Researcher: How does a nanobody grip a mostly helical surface where greasy side chains lie beside acidic ones? It has to cover the first kind without leaving the second buried and unpaired. That is the problem at this site on a toxin from Sphingomonadales.

The target sequence is: MELLPGAIADLDSIYAYSVEQWGVEQAEVYLRALNARMQGLRRFPALGTAQDALHPGLRRIGEGSHSIYYLVRENTVLVVRVLHDRMDTKRARFTLQQPGLAYRAEI

The starting nanobody is: QLQLVESGGGLVQAGGSMRLSCAASGTIDDRYMGWHRQAPGKQRELVAKIKLRYASYDDSVKGRFTISRDNTKNTVYLQMNSLKVEDTAVYYCAAADLFTGEIEYWGQGTQVTVSS

Co-folded model of the target and the binder:
Amino acid sequence: MELLPGAIADLDSIYAYSVEQWGVEQAEVYLRALNARMQGLRRFPALGTAQDALHPGLRRIGEGSHSIYYLVRENTVLVVRVLHDRMDTKRARFTLQQPGLAYRAEI
Amino acid sequence: QLQLVESGGGLVQAGGSMRLSCAASGTIDDRYMGWHRQAPGKQRELVAKIKLRYASYDDSVKGRFTISRDNTKNTVYLQMNSLKVEDTAVYYCAAADLFTGEIEYWGQGTQVTVSS
Repeated sequence: MELLPGAIADLDSIYAYSVEQWGVEQAEVYLRALNARMQGLRRFPALGTAQDALHPGLRRIGEGSHSIYYLVRENTVLVVRVLHDRMDTKRARFTLQQPGLAYRAEI
Repeated sequence: QLQLVESGGGLVQAGGSMRLSCAASGTIDDRYMGWHRQAPGKQRELVAKIKLRYASYDDSVKGRFTISRDNTKNTVYLQMNSLKVEDTAVYYCAAADLFTGEIEYWGQGTQVTVSS
């Protein structure tokens, strides 16, 4: 399992927000729950739902208030983003993918 | 296997400043990084840690020390200001699993000596 730069940035924001709102202990509990869900995808990569409309081959699985967006590769799971369930993913994610090579390197 | 190499230690007068560096042999993007220290006759103790953008510090160094990272250089820094004699120790860089916090790799350490 690998975390792409966008997923690392999303986890950074989630952790910082969670620490501010509920303190370090609860932020750690939530981060571990997200990790446990992501680790489960190593054994069951098809567990999430298909999101091909957002990006070919993209899948989604929920944990807490967030959705984990991932791609399945031959030997690994690539975690692309971890986004709040209330976020409008249809426009923000794949509109930015159009600008060029530097955007693709983040995935 | 990740290797960690500390540098920047040495002798400094009390009230002075020093910057430690920890060069990693590979990516630290998904690592929880920290600085620990061990004074003579004492147990190794956490000084500072950085988990993603969130830095935290032992109370004894808060306001004087700053941990930072440059992921493009695979390097972690410890800026130490207003140094005290009690800051004298061997300083170690550590890399931990982002989620569990389990330390997987240690550096060899760099000596910091603060003279009065």

Modeller: Every structure and binding change here comes from computation, with nothing measured at the bench. Numbering runs sequentially along each chain, without an antibody scheme. Each variant is compared with the working design, the best one so far.

Researcher: Should I worry that Y54F in the binder's CDR2 might wreck binding?

Modeller: No, predicted binding stays about the same. Y54 lies against the target's Y15, V19 and V24, while phenylalanine, lacking the hydroxyl, meets Y15 and A16. One nonpolar contact may make up for another. The substitution isn't kept.

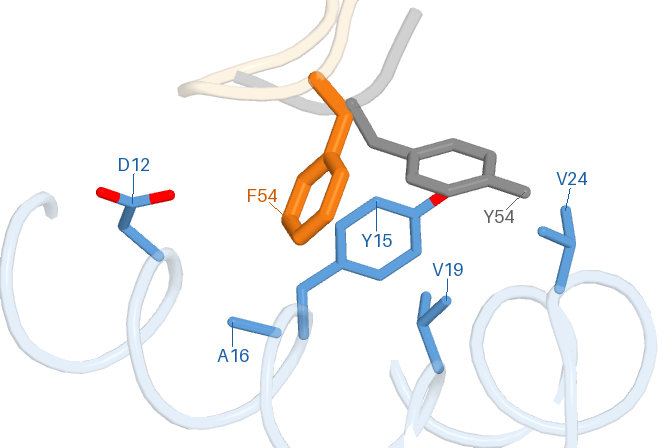
Y54F beside target D12, Y15, A16, V19 and V24, with the old side chain gray, the new one orange and target residues blue. These views use one predicted model apiece and draw its polar contacts as dashes; the description keeps to bonds found in a majority of the models.

Researcher: Would L52R make the binder better?

Modeller: Probably not; the prediction is worse. In CDR2, L52 rests on target L11 and D12, and with arginine the binder can't be placed reliably. Although D12 could pair with a positive charge, a long charged side chain may fit poorly beside L11.

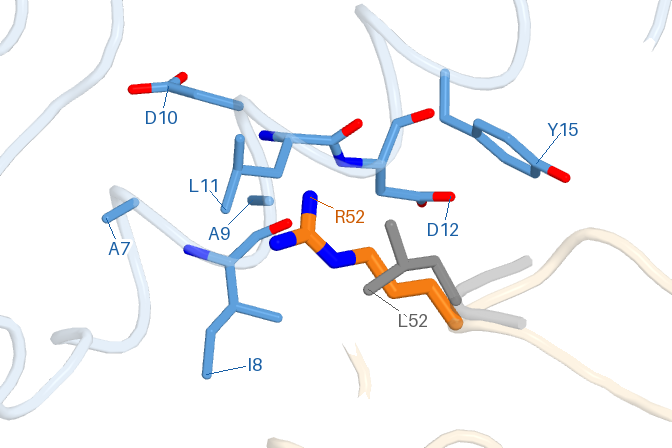
L52R overlaid on the earlier pose, near target I8, L11, D12 and Y15.

Researcher: Does K51Y make it a better binder?

Modeller: No, a worse one, as modelled. This CDR2 lysine leans on target Y15 and E28 and forms a salt bridge with E28. Tyrosine can't supply that charge, which may be why the variant has no dependable pose.

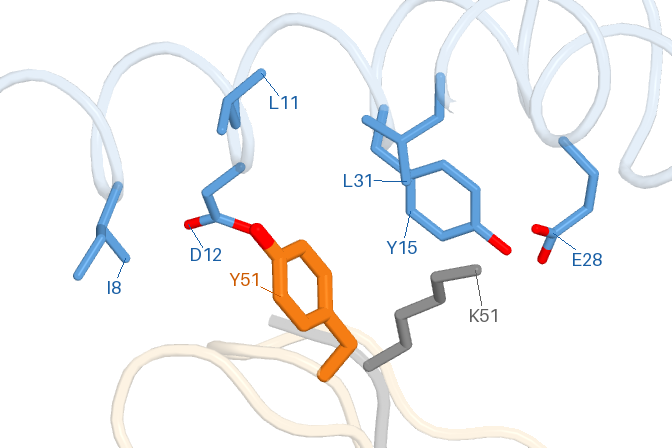
K51Y overlaid on the earlier pose, near target Y15, E28 and L31.

Researcher: What's the verdict on D29M with F99L?

Modeller: Unfavorable: weaker predicted binding. D29 in CDR1 only grazes target I8, whereas F99 in CDR3 nestles among target L3, L11, L31, N35 and M38. The variant's placement is uncertain. Leucine may underfill that largely hydrophobic patch, but either substitution could be responsible.

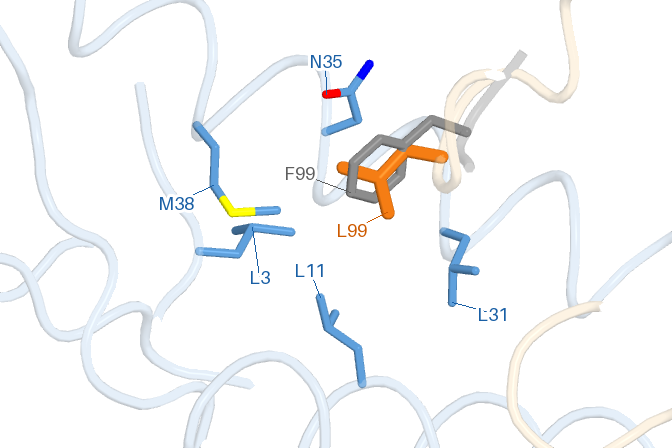
F99L among target L3, L11, L31, N35 and M38.

Researcher: I'm worried D29S with F99W might harm binding. Should I be?

Modeller: Yes, binding is predicted to worsen, and no clear pose emerges. Tryptophan keeps an aromatic ring but may be too bulky for the space F99 occupies. Again, the change at binder position 29 prevents a clean attribution.

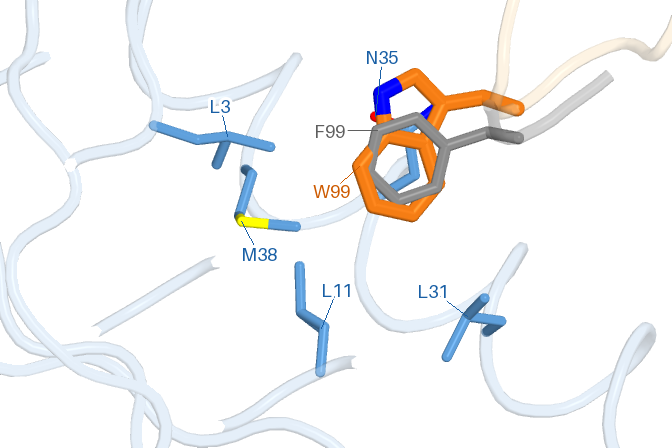
F99W among target L3, L11, L31, N35 and M38.

Researcher: Would L52I with Y54L improve things?

Modeller: Probably not; the pair looks worse. The original residues cover target L11, D12, Y15, V19 and V24, and the new contacts can't be trusted. Isoleucine branches closer to the backbone and leucine lacks the ring, so either change of shape might matter.

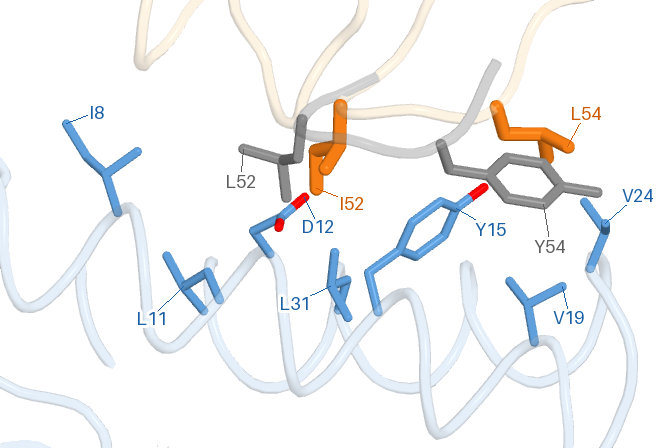
L52I and Y54L near target L11, D12, Y15, V19 and V24.

Researcher: Does D29K alone give a better binder?

Modeller: No, it's predicted to be worse, with no settled pose. The aspartate's faint touch on target I8 doesn't explain that, though the charge reversal may matter. The starting nanobody remains the working design.

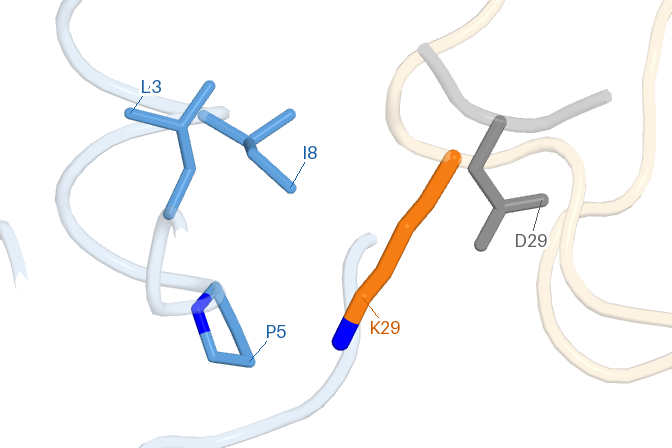
D29K near target L3, P5 and I8.

Researcher: What's the binding verdict on R53H?

Modeller: Favorable: stronger computed binding. R53 in CDR2 sits against target D12, making a salt bridge and a backbone hydrogen bond. Histidine loses the salt bridge but still touches D12 and hydrogen-bonds to it, while binder F99 loses contact with target L11. Those contacts don't account for the gain. H53 enters the working design.

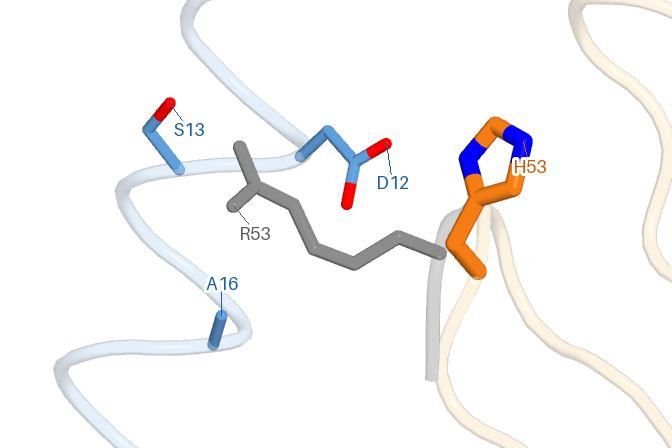
R53H near target D12, S13 and A16.

Researcher: With H53 present, should I worry about Y54F?

Modeller: Yes, binding is expected to weaken. Tyrosine's contacts with target Y15, V19 and V24 give way to an uncertain placement. The same substitution is neutral beside R53, so its effect seems to depend on its neighbour.

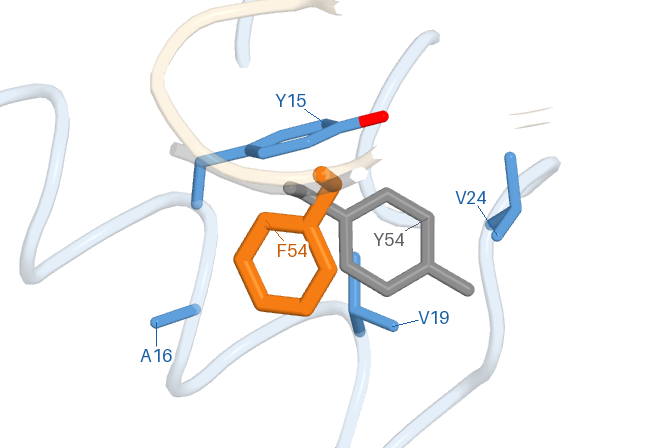
Y54F near target Y15, A16, V19 and V24.

Researcher: Would D30G help?

Modeller: Probably not; it looks worse. D30 in CDR1 presses on target I8, while glycine only brushes I8 and Y103. Binder T27 gains contact with target L101, and binder F99 with target L11 and Y103, but binder K51 stops packing against target E28. Removing the side chain may cost contact and loosen the loop.

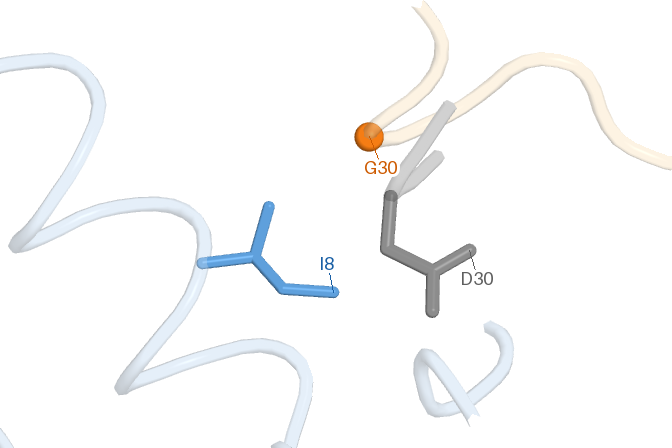
D30G beside target I8.

Researcher: Does D29K improve this working design?

Modeller: No, the prediction is far worse. Here D29 rests against target I8, and lysine leaves no credible pose. A loss in both backgrounds suggests that a long, positive side chain is unwelcome here.

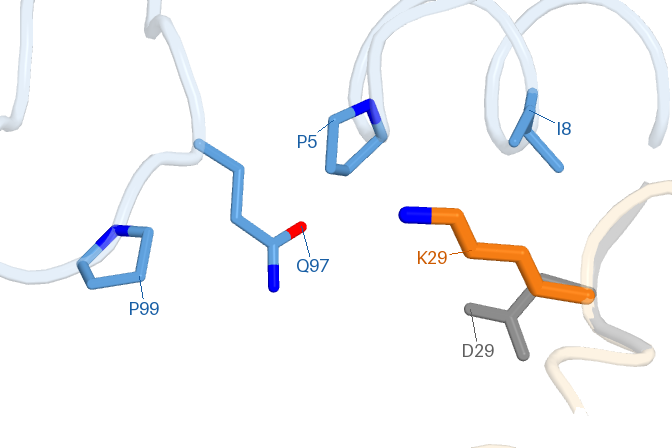
D29K near target P5, I8, Q97 and P99.

Researcher: What's the verdict on H53R with Y54L?

Modeller: Favorable: binding is predicted to strengthen, and both are carried forward. The restored arginine regains its salt bridge and backbone hydrogen bond to target D12, and now also touches A16 and hydrogen-bonds to S13. L54 keeps target Y15 and V19 but gives up V24.

This design differs from the start only by Y54L, so leucine earns the gain over the start, perhaps by letting R53 settle closer to the helix. That also points to L52I as the trouble in the earlier pairing with Y54L.

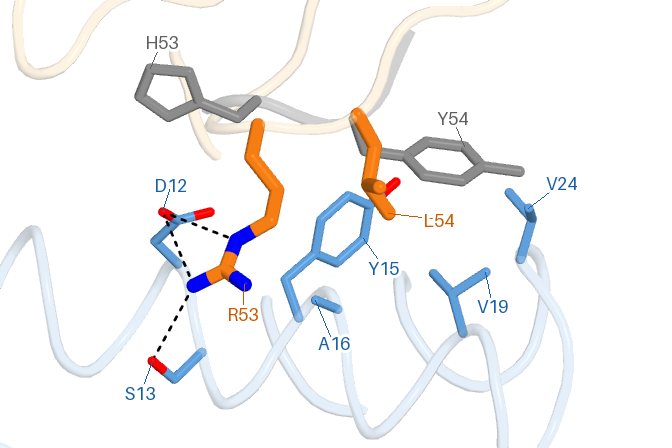
H53R and Y54L near target D12, S13, Y15, A16, V19 and V24.

Researcher: Should I be worried about D30G in this background?

Modeller: Yes, predicted binding is far weaker. D30 only skims target L3 and I8 here, and glycine skims I8 and Y103, but the binder shifts position. Such light contacts hardly explain the loss; glycine's flexibility may be altering CDR1.

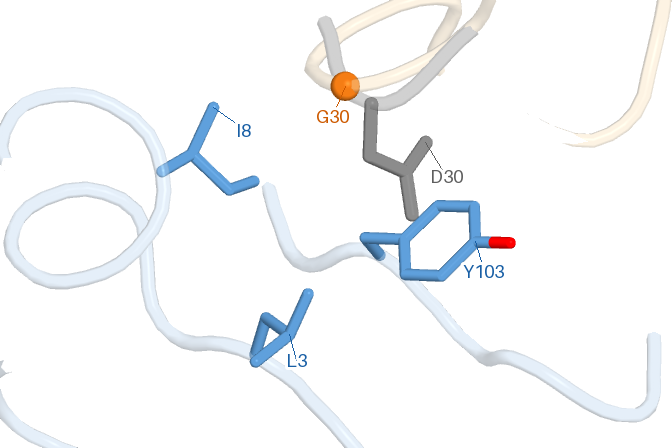
D30G near target L3, I8 and Y103.

Researcher: Would L52N with R53N make the binder better?

Modeller: Probably not; it looks far worse, with no reliable pose. L52 now lies on target D12 and Y15, and R53 engages D12, S13 and A16. Short, neutral amides offer neither leucine's hydrophobic surface nor arginine's charge and reach, though the two effects can't be separated.

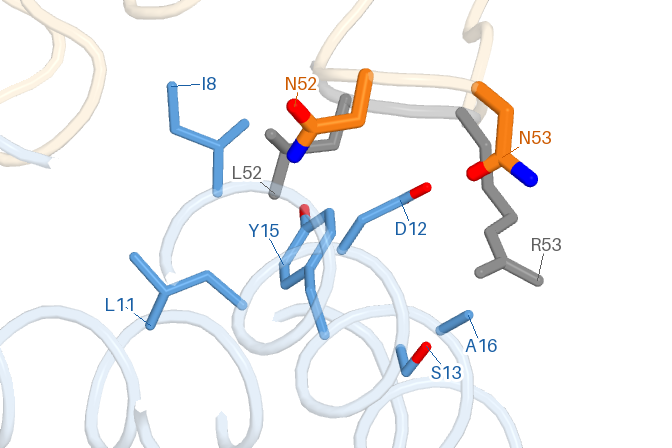
L52N and R53N overlaid on the earlier pose, near target D12, S13, Y15 and A16.

Researcher: Does Y32I make it a better binder?

Modeller: Yes, according to the prediction, and it joins the working design. Neither residue at this CDR1 position touches the target consistently, so contacts don't explain it. An indirect effect on loop shape is possible.

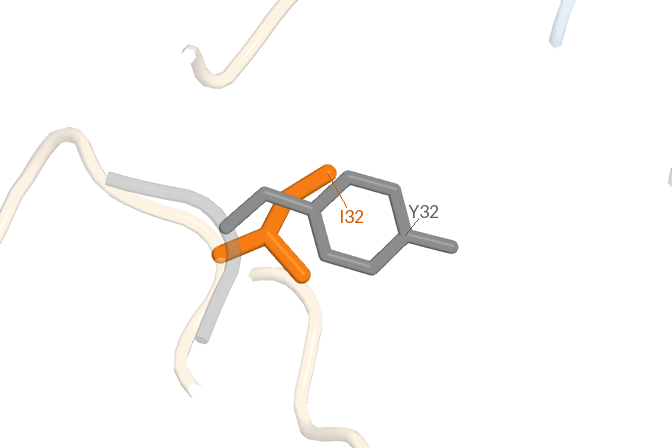
Y32I, with no target residue close enough to be drawn.

Researcher: What's the verdict on L52N with L98A?

Modeller: Unfavorable: much weaker predicted binding. L52 covers target D12 and Y15, while L98 in CDR3 lightly meets target L3 and L31. The variant can't be positioned with confidence. Both variants containing L52N fare very poorly, which casts suspicion on it without isolating it.

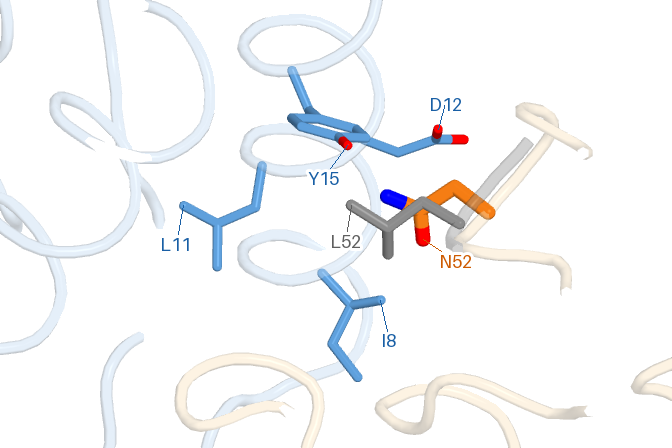
L52N overlaid on the earlier pose, near target I8, L11, D12 and Y15.

Researcher: Which design comes out best overall?

Modeller: The starting nanobody with Y32I and Y54L. Its predicted binding is far better than the start's, with moderate confidence in the modelled interface.

Its sequence is: QLQLVESGGGLVQAGGSMRLSCAASGTIDDRIMGWHRQAPGKQRELVAKIKLRLASYDDSVKGRFTISRDNTKNTVYLQMNSLKVEDTAVYYCAAADLFTGEIEYWGQGTQVTVSS

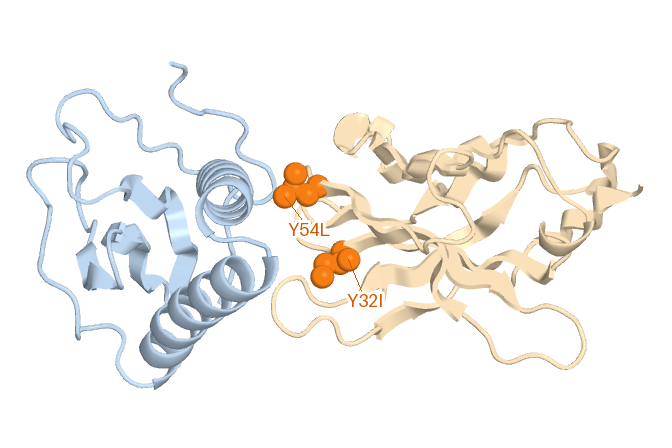
The whole final complex, with the target pale blue, the binder pale orange and the side chains changed by Y32I and Y54L as orange spheres.

Researcher: So what does this target want from a binder?

Modeller: The predictions favor a CDR2 that alternates charged and hydrophobic side chains. K51 pairs with target E28, and L52 covers target D12 and Y15. Position 53 suits a hydrogen-bonding partner for target D12: histidine does better beside Y54, but the best design has arginine beside L54, whose compact side chain meets target Y15 and V19. In CDR3, F99 fills the patch formed by target L3, L11, L31, N35 and M38. In CDR1, the predictions favor aspartates at 29 and 30, next to target I8, and isoleucine over tyrosine at 32.

In the binder, they argue against lysine at 29, glycine at 30, tyrosine at 51, and arginine or even isoleucine at 52. Asparagine at 52 or 53, alanine at 98 and resizing F99 also look risky, though that evidence comes only from paired substitutions.